# Nanobody swaps against a Perkinsus aminotransferase-domain protein

The target was an aminotransferase class I/class II domain-containing protein from Perkinsus, possibly a single domain of it.

Target sequence: MQRTWKLTVEWRSFITDGLKHINFPGVYGEAWSSWIWIDTGSEDLAEAIVGECKAAGVPIRWGKFGYCMPTYVRLGVRKPSSAKVLINTIDRVVEEHRCASQ

Starting nanobody: QVQLQESGGGLVQAGGSLRLSCAASGSISSIIYAGWYRQAPGKEREFVAAIPTEELTKYADSVKGRFTISRDNAKNTVYLQMNSLKPEDTAVYYCAVELADSPDTLYWGQGTQVTVSS

Backbone model:
Amino acid sequence: MQRTWKLTVEWRSFITDGLKHINFPGVYGEAWSSWIWIDTGSEDLAEAIVGECKAAGVPIRWGKFGYCMPTYVRLGVRKPSSAKVLINTIDRVVEEHRCASQ
Amino acid sequence: QVQLQESGGGLVQAGGSLRLSCAASGSISSIIYAGWYRQAPGKEREFVAAIPTEELTKYADSVKGRFTISRDNAKNTVYLQMNSLKPEDTAVYYCAVELADSPDTLYWGQGTQVTVSS
Repeated sequence: MQRTWKLTVEWRSFITDGLKHINFPGVYGEAWSSWIWIDTGSEDLAEAIVGECKAAGVPIRWGKFGYCMPTYVRLGVRKPSSAKVLINTIDRVVEEHRCASQ
Repeated sequence: QVQLQESGGGLVQAGGSLRLSCAASGSISSIIYAGWYRQAPGKEREFVAAIPTEELTKYADSVKGRFTISRDNAKNTVYLQMNSLKPEDTAVYYCAVELADSPDTLYWGQGTQVTVSS
């Protein structure tokens, strides 16, 4: 299915709104971009998120290799059904990570 | 086939400035990540600067405040403005870009020599 500019904005907003409560140090990218860069605040957290999203069937990119941004992850914008799995996985991993590091 | 055209290197006195350019051609797709890296003789290639989005830039500590990365999306071109150059900045500078039609692939330039004399 070919994604329009307006659909990209809507799908992006679904993801960023769903992650807003986590209060990541930074969430970046233009409203019409198919890519969301997230500063997770920690290399260990970024690694954990990437690993668990891959295991959940919603792989994302770690910013460490090639990009030299080890605390960052990059999300591809996707339809709400896939995005919900991604959001729930990130939410769980962040909660577990923050509790373990307390 | 994607090609990167680097330019702007050369010999400059310490304290001087240079502006590097890296133009991507061979694809109609836009840049979705760009970075500059450098390699001095006998050393490993090191990160210099990145501009993953127009609103997000990252710099190595050794160049912060002196170098500015930017891009011109209409020209698919990435720039590195290098001010207050030091002999320690002497290296071959490489650009790397990722294009929207080839996600997760970094294309690399051939490199441009920057030499800073005392």

The target site combined strand residues Y28, W35, W37, Y72 and R74 with loop residues G29, R61 and G66 to M69. Numbering runs sequentially along each chain, with no antibody scheme. Every structure and binding outcome here came from computation, not experiment. Each design was built on the template, the best sequence up to that point.

## Design 1: L56→F and A100→S

Swapping L56→F in CDR2 and A100→S in CDR3 was predicted to improve binding. Phenylalanine lay against target Y28, M69 and Y72, as leucine had, while position 100 made no lasting contact in either form. Binder Y33 gained packing against target W37, and a hydrogen bond to the target Y67 backbone passed from binder Y33 to framework Y37. Neither swap could be credited alone, and both entered the template.

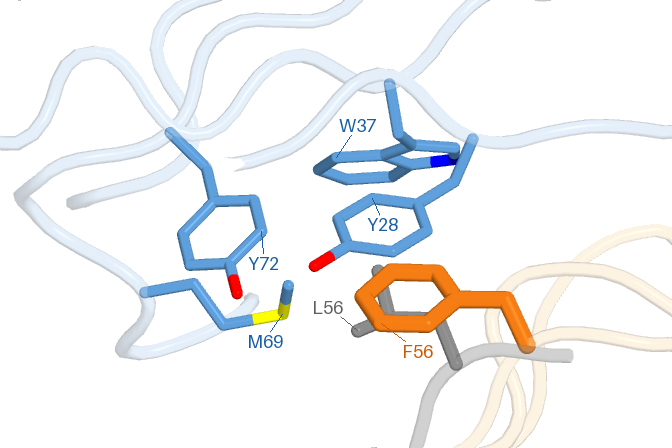
L56→F beside target Y28, W37, M69 and Y72, with the old side chain gray, the new one orange and target residues blue. Each close-up shows one of several predicted models, with close polar atoms joined by dashes; a bond that most other predictions lack is treated as absent in the text.

## Design 2: I32→A, Y33→R, K58→S and D104→Q

The combination of I32→A and Y33→R in CDR1, K58→S in CDR2 and D104→Q in CDR3 came out far behind in the prediction. No reliable binding arrangement emerged. In the template, I32 had touched target W35, Y33 had met W37 and Y67, K58 had met M69 and Y72, and D104 had formed salt bridges with R61 and R74. Removing an acid and adding arginine near the target's arginines was plausibly unfavorable, as was the lost packing.

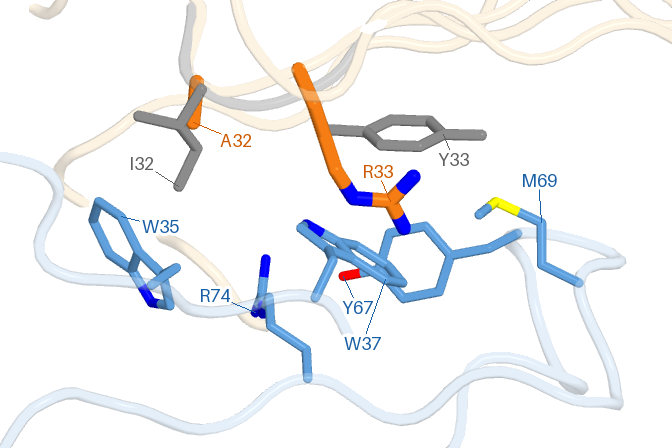
Y33→R and I32→A laid onto the template's pose, near target W35, W37, Y67 and R74.

## Design 3: P52→L

On its own, P52→L in CDR2 was predicted to be severely damaging. Proline had rested against target W37 and M69, whereas the leucine variant could not be placed with confidence. Leucine suits such nonpolar partners chemically, so the difficulty may have been its fit among this template's neighboring side chains.

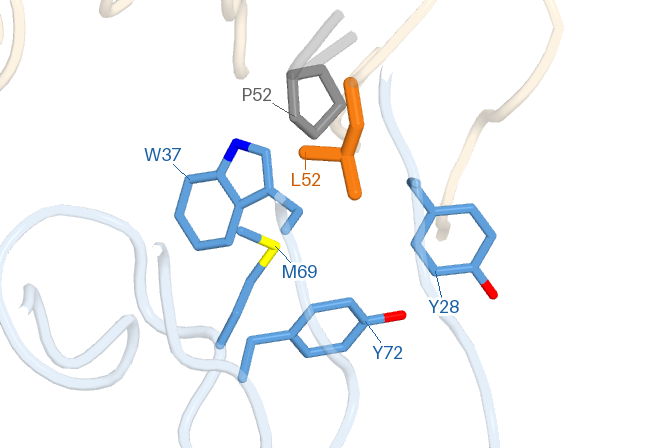
P52→L with target Y28, W37, M69 and Y72.

## Design 4: K58→N

The CDR2 swap K58→N was expected to give a much weaker binder. Lysine had lain along target M69 and Y72, but asparagine only grazed M69. In this template, the shorter side chain apparently gave up packing without finding a polar partner.

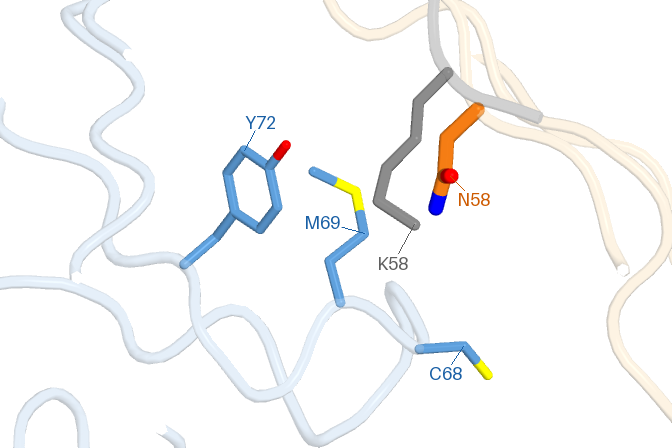
K58→N near target C68, M69 and Y72.

## Design 5: Y33→D, P52→L, F56→L and D101→S

Together, Y33→D, P52→L, F56→L and the CDR3 swap D101→S came out ahead in the prediction and became the template. Tyrosine 33 had packed against target W37 and Y67. Aspartate still touched Y67, hydrogen-bonded to it through both backbone and side chain, and formed a salt bridge with target R74.

Binder L52 kept proline's partners, target W37 and M69, adding Y67 and a backbone hydrogen bond to W37. Binder L56 covered the same patch as phenylalanine plus target W37, and position 101 remained without a steady contact. Since P52→L alone had fared badly, the smaller residues at 33 and 56 may have made room for it.

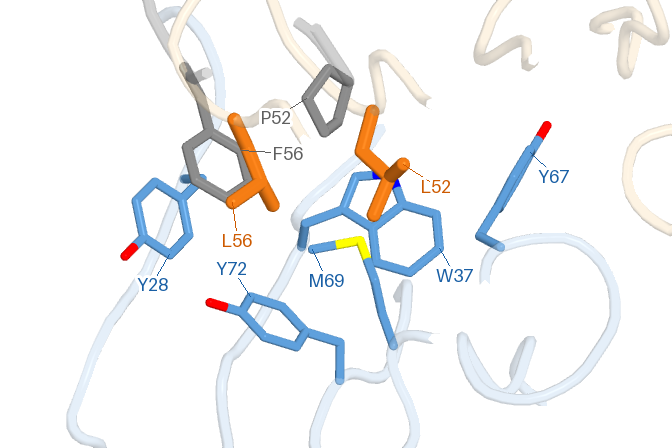
F56→L and P52→L among target Y28, W37, Y67, M69 and Y72.

## Design 6: A50→P, L52→H, E55→S and D104→S

Combining A50→P, L52→H and E55→S in CDR2 with D104→S was predicted to impair binding greatly. The complex was too uncertain to assign new contacts. Binder A50 and L52 had both touched target Y67, and D104 had paired with target R74. Removing binder E55 might have eased repulsion from target E30, but any benefit was presumably outweighed by a constrained backbone, a more polar residue at 52 or the missing salt bridge.

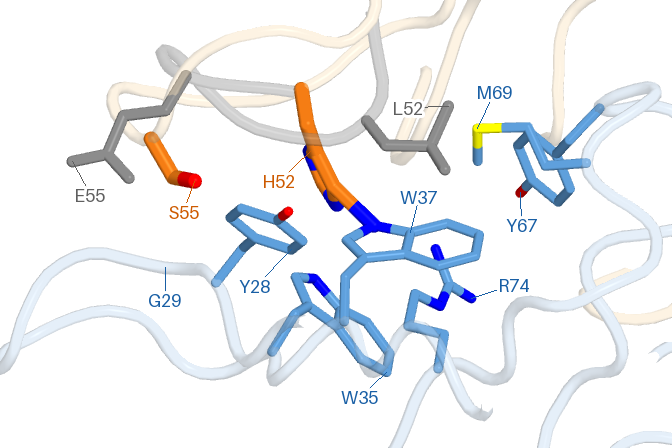
L52→H and E55→S with target Y28, G29, W37, Y67 and M69.

## Design 7: K58→N

Applied to the template from design 5, K58→N was predicted to be advantageous, and it was carried forward. Lysine had touched target M69 and hydrogen-bonded to the C68 backbone. Asparagine kept both interactions and also bonded to the target Y67 backbone. The contrast with design 4 suggested that the intervening swaps had brought this target loop within reach of the short amide.

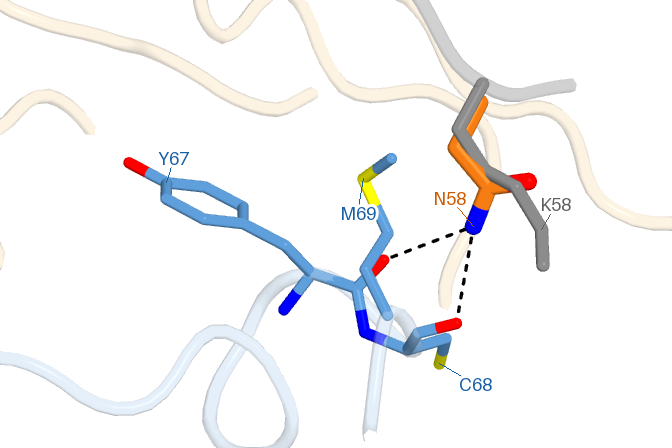
K58→N beside target Y67, C68 and M69.

## Design 8: A34→M

With A34→M in CDR1, the nanobody came out behind in the prediction. Alanine's backbone had hydrogen-bonded to target Y67, while methionine held no steady contact. Neighboring binder D33 also lost its hydrogen bonds to Y67 and engaged target W37, suggesting that the extra bulk displaced CDR1.

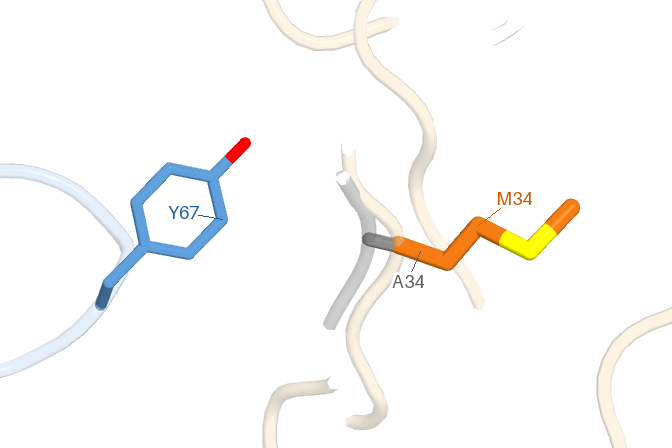
A34→M next to target Y67.

## Design 9: D33→Y, L52→M, P103→T and L106→M

A much weaker binder was expected from D33→Y and L52→M together with P103→T and L106→M in CDR3. Tyrosine retained packing against target Y67 but lost aspartate's hydrogen bonds and salt bridge. Binder M52 no longer reached Y67, and T103 lost proline's contacts with target W35 and R74. Position 106 was marginal either way, so the other swaps were likelier causes.

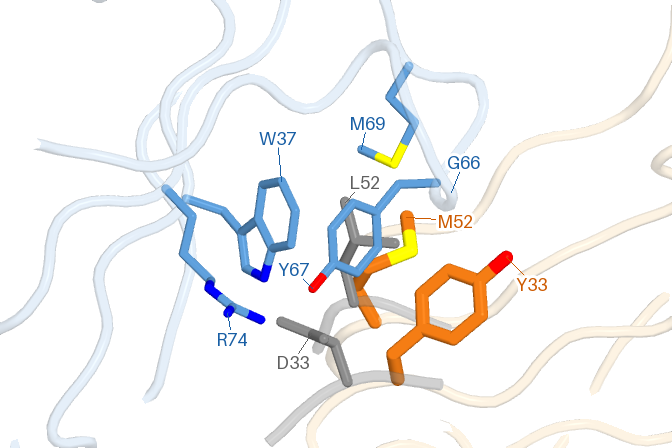
L52→M and D33→Y near target W37, Y67, M69 and R74.

## Design 10: I32→P and A50→I

The pair I32→P and A50→I was predicted to be highly damaging. Proline lost the packing of binder I32 against target W35 and R74, while I50 touched target Y67 as alanine had. Backbone hydrogen bonds from binder D33 and A34 to Y67 disappeared. Either proline's rigidity or crowding at position 50 could have shifted CDR1.

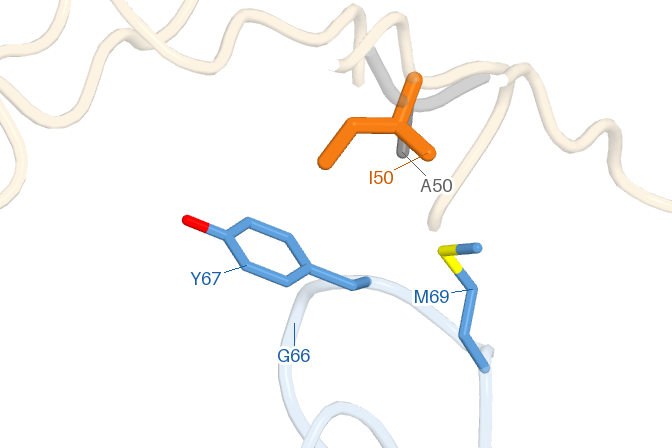
A50→I with target G66, Y67 and M69.

## Design 11: L52→P

The single reversal L52→P fell far behind in the prediction. Proline touched the same target residues as leucine, W37, Y67 and M69, so its partners alone did not explain the drop. Elsewhere, binder D33 and A34 lost their backbone bonds to Y67, and framework Y37 lost packing against target G66. In this template, leucine probably helped seat the rest of the interface.

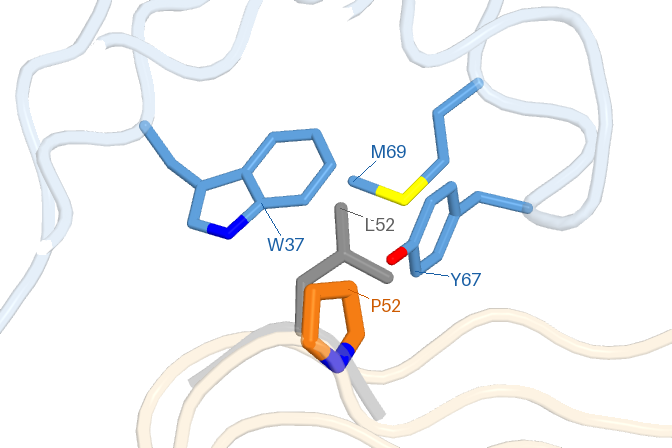
L52→P against target W37, Y67 and M69.

## Design 12: D33→Y, L52→P, N58→K and S100→A

Restoring starting residues through D33→Y, L52→P, N58→K and S100→A was predicted to impair binding sharply. Position 33 lost its salt bridge with target R74, position 52 lost target Y67, and position 58 lost its bonds to the target's Y67 and C68 backbone. Binder S100 had only brushed target W35. Renewed contacts from binder E55 to target Y28 and G29 evidently did not compensate.

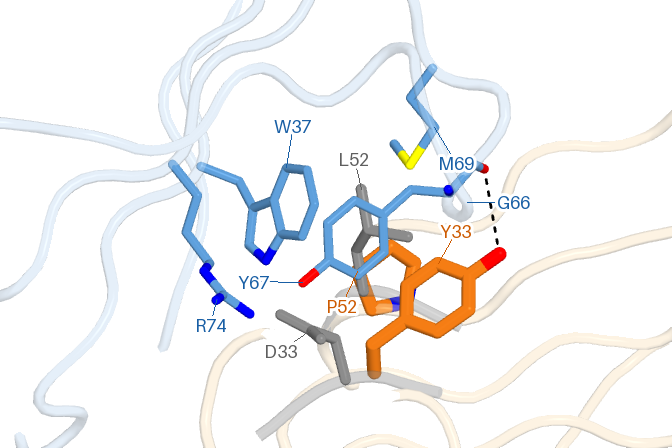
D33→Y and L52→P beside target W37, Y67, M69 and R74.

## Design 13: D33→L, L52→F, E98→G and P103→A

The design carrying D33→L, L52→F, E98→G and P103→A was expected to be a far weaker binder. It yielded no trustworthy pose. Binder D33 had paired with target R74, and E98 in CDR3 with both R61 and R74. Losing these acids was a plausible cause, though a bulkier ring at 52 or the removal of proline from beside target W35 could also have mattered.

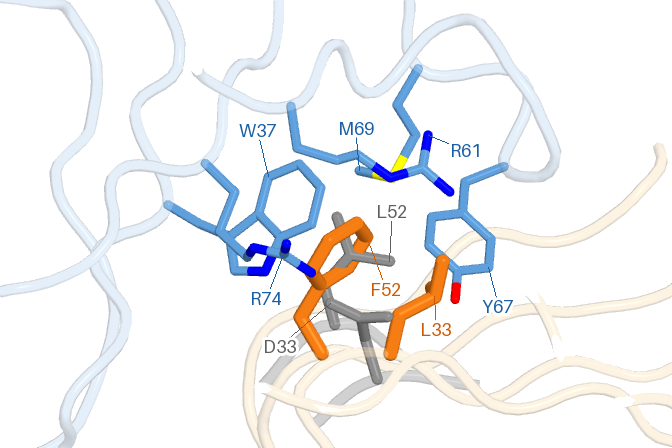
L52→F and D33→L laid onto the template's pose, with target W37, R61, Y67, M69 and R74.

## Design 14: D33→M

By itself, D33→M was predicted to be very damaging. Methionine packed against target W37 and Y67 but lacked aspartate's hydrogen bonds to Y67 and salt bridge with R74. Binder A34 also lost its bond to Y67. This isolated swap gave the clearest sign that nonpolar packing could not replace the polar network at position 33.

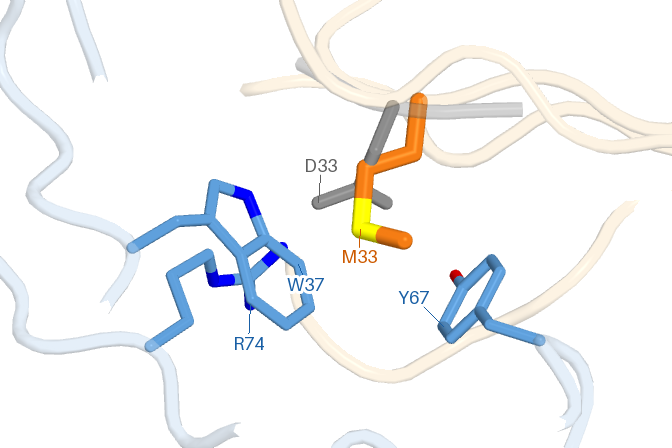
D33→M among target W37, Y67 and R74.

## Design 15: D33→Y and D104→G

Pairing D33→Y with D104→G left the nanobody far behind in the prediction. Both aspartates had formed salt bridges with target R74. Tyrosine merely rested against target Y67, and glycine hardly reached the site. Binder E98 gained contacts with Y67, but these apparently could not offset the lost charge pairing and CDR1 hydrogen bonds.

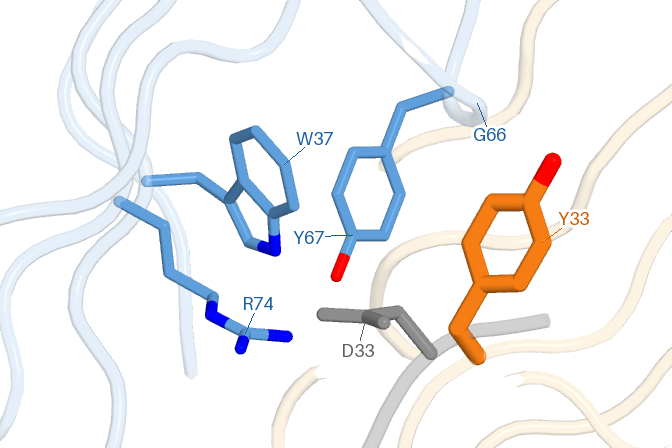
D33→Y near target W37, G66, Y67 and R74.

## Design 16: G35→S, T53→I, S100→I and P103→N

Spanning all three CDRs, G35→S, T53→I, S100→I and P103→N were predicted to impair binding. Binder S35 gained a hydrogen bond to the target G66 backbone, and I100 packed against target W35. However, I53 only skimmed target W37, where threonine had met Y28, G29 and W37, and N103 lost proline's hold on target W35 and R74. Binder D33 and A34 also lost their bonds to target Y67, so the new contacts seemed to cost established ones.

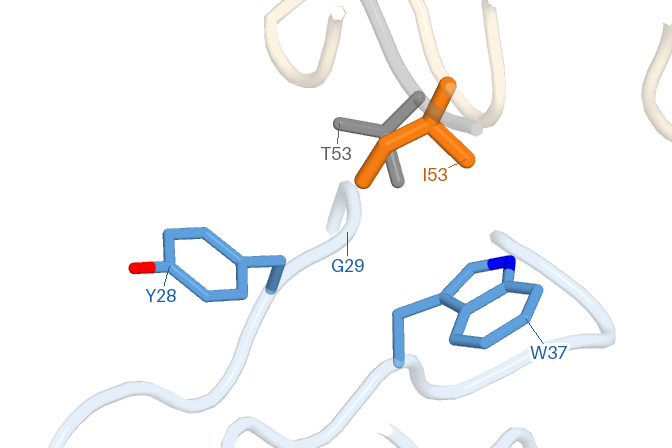
T53→I with target Y28, G29 and W37.

## The resulting nanobody

Design 7 was the best overall, predicted to bind far better than the starting nanobody and with a confidently modelled interface. It carried Y33→D, P52→L, K58→N, A100→S and D101→S, with position 56 back at leucine.

Final sequence: QVQLQESGGGLVQAGGSLRLSCAASGSISSIIDAGWYRQAPGKEREFVAAILTEELTNYADSVKGRFTISRDNAKNTVYLQMNSLKPEDTAVYYCAVELSSSPDTLYWGQGTQVTVSS

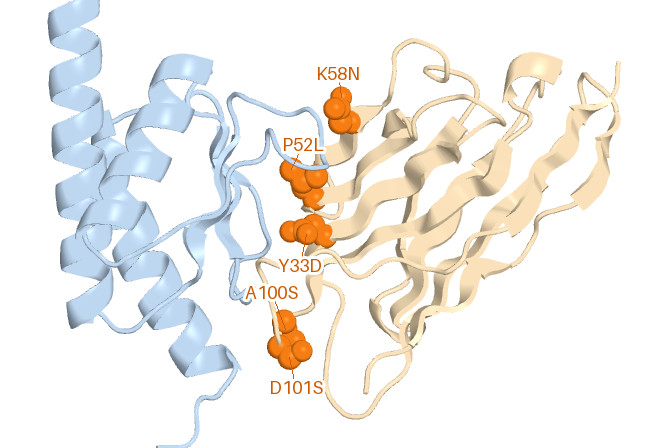
The whole final complex, with the target pale blue, the binder pale orange and side chains that differ from the start as orange spheres.

## What this target wants from a binder

The predictions favored acidic side chains facing the target's arginines: binder D33 and D104 at R74, and E98 at R61 and R74. Of these, only D33 was tested by a single swap. They also favored hydrogen bonds along the target's G66 to C68 loop, supplied by binder D33, the A34 backbone, framework Y37 and N58.

Around this polar core, the preferred model placed binder L52 and L56 against target W37 and M69, T53 against Y28 and G29, I32 and P103 against W35, and F47 and a small A50 beside Y67. Serines 100 and 101 had no demonstrated role.

The predictions disfavored methionine or tyrosine in place of D33, bulk at 34, a return to proline at 52 and combinations that stripped away acids. Leucine at 52 and asparagine at 58 were favored only in the setting that included D33 and L56, so these residues are best kept together.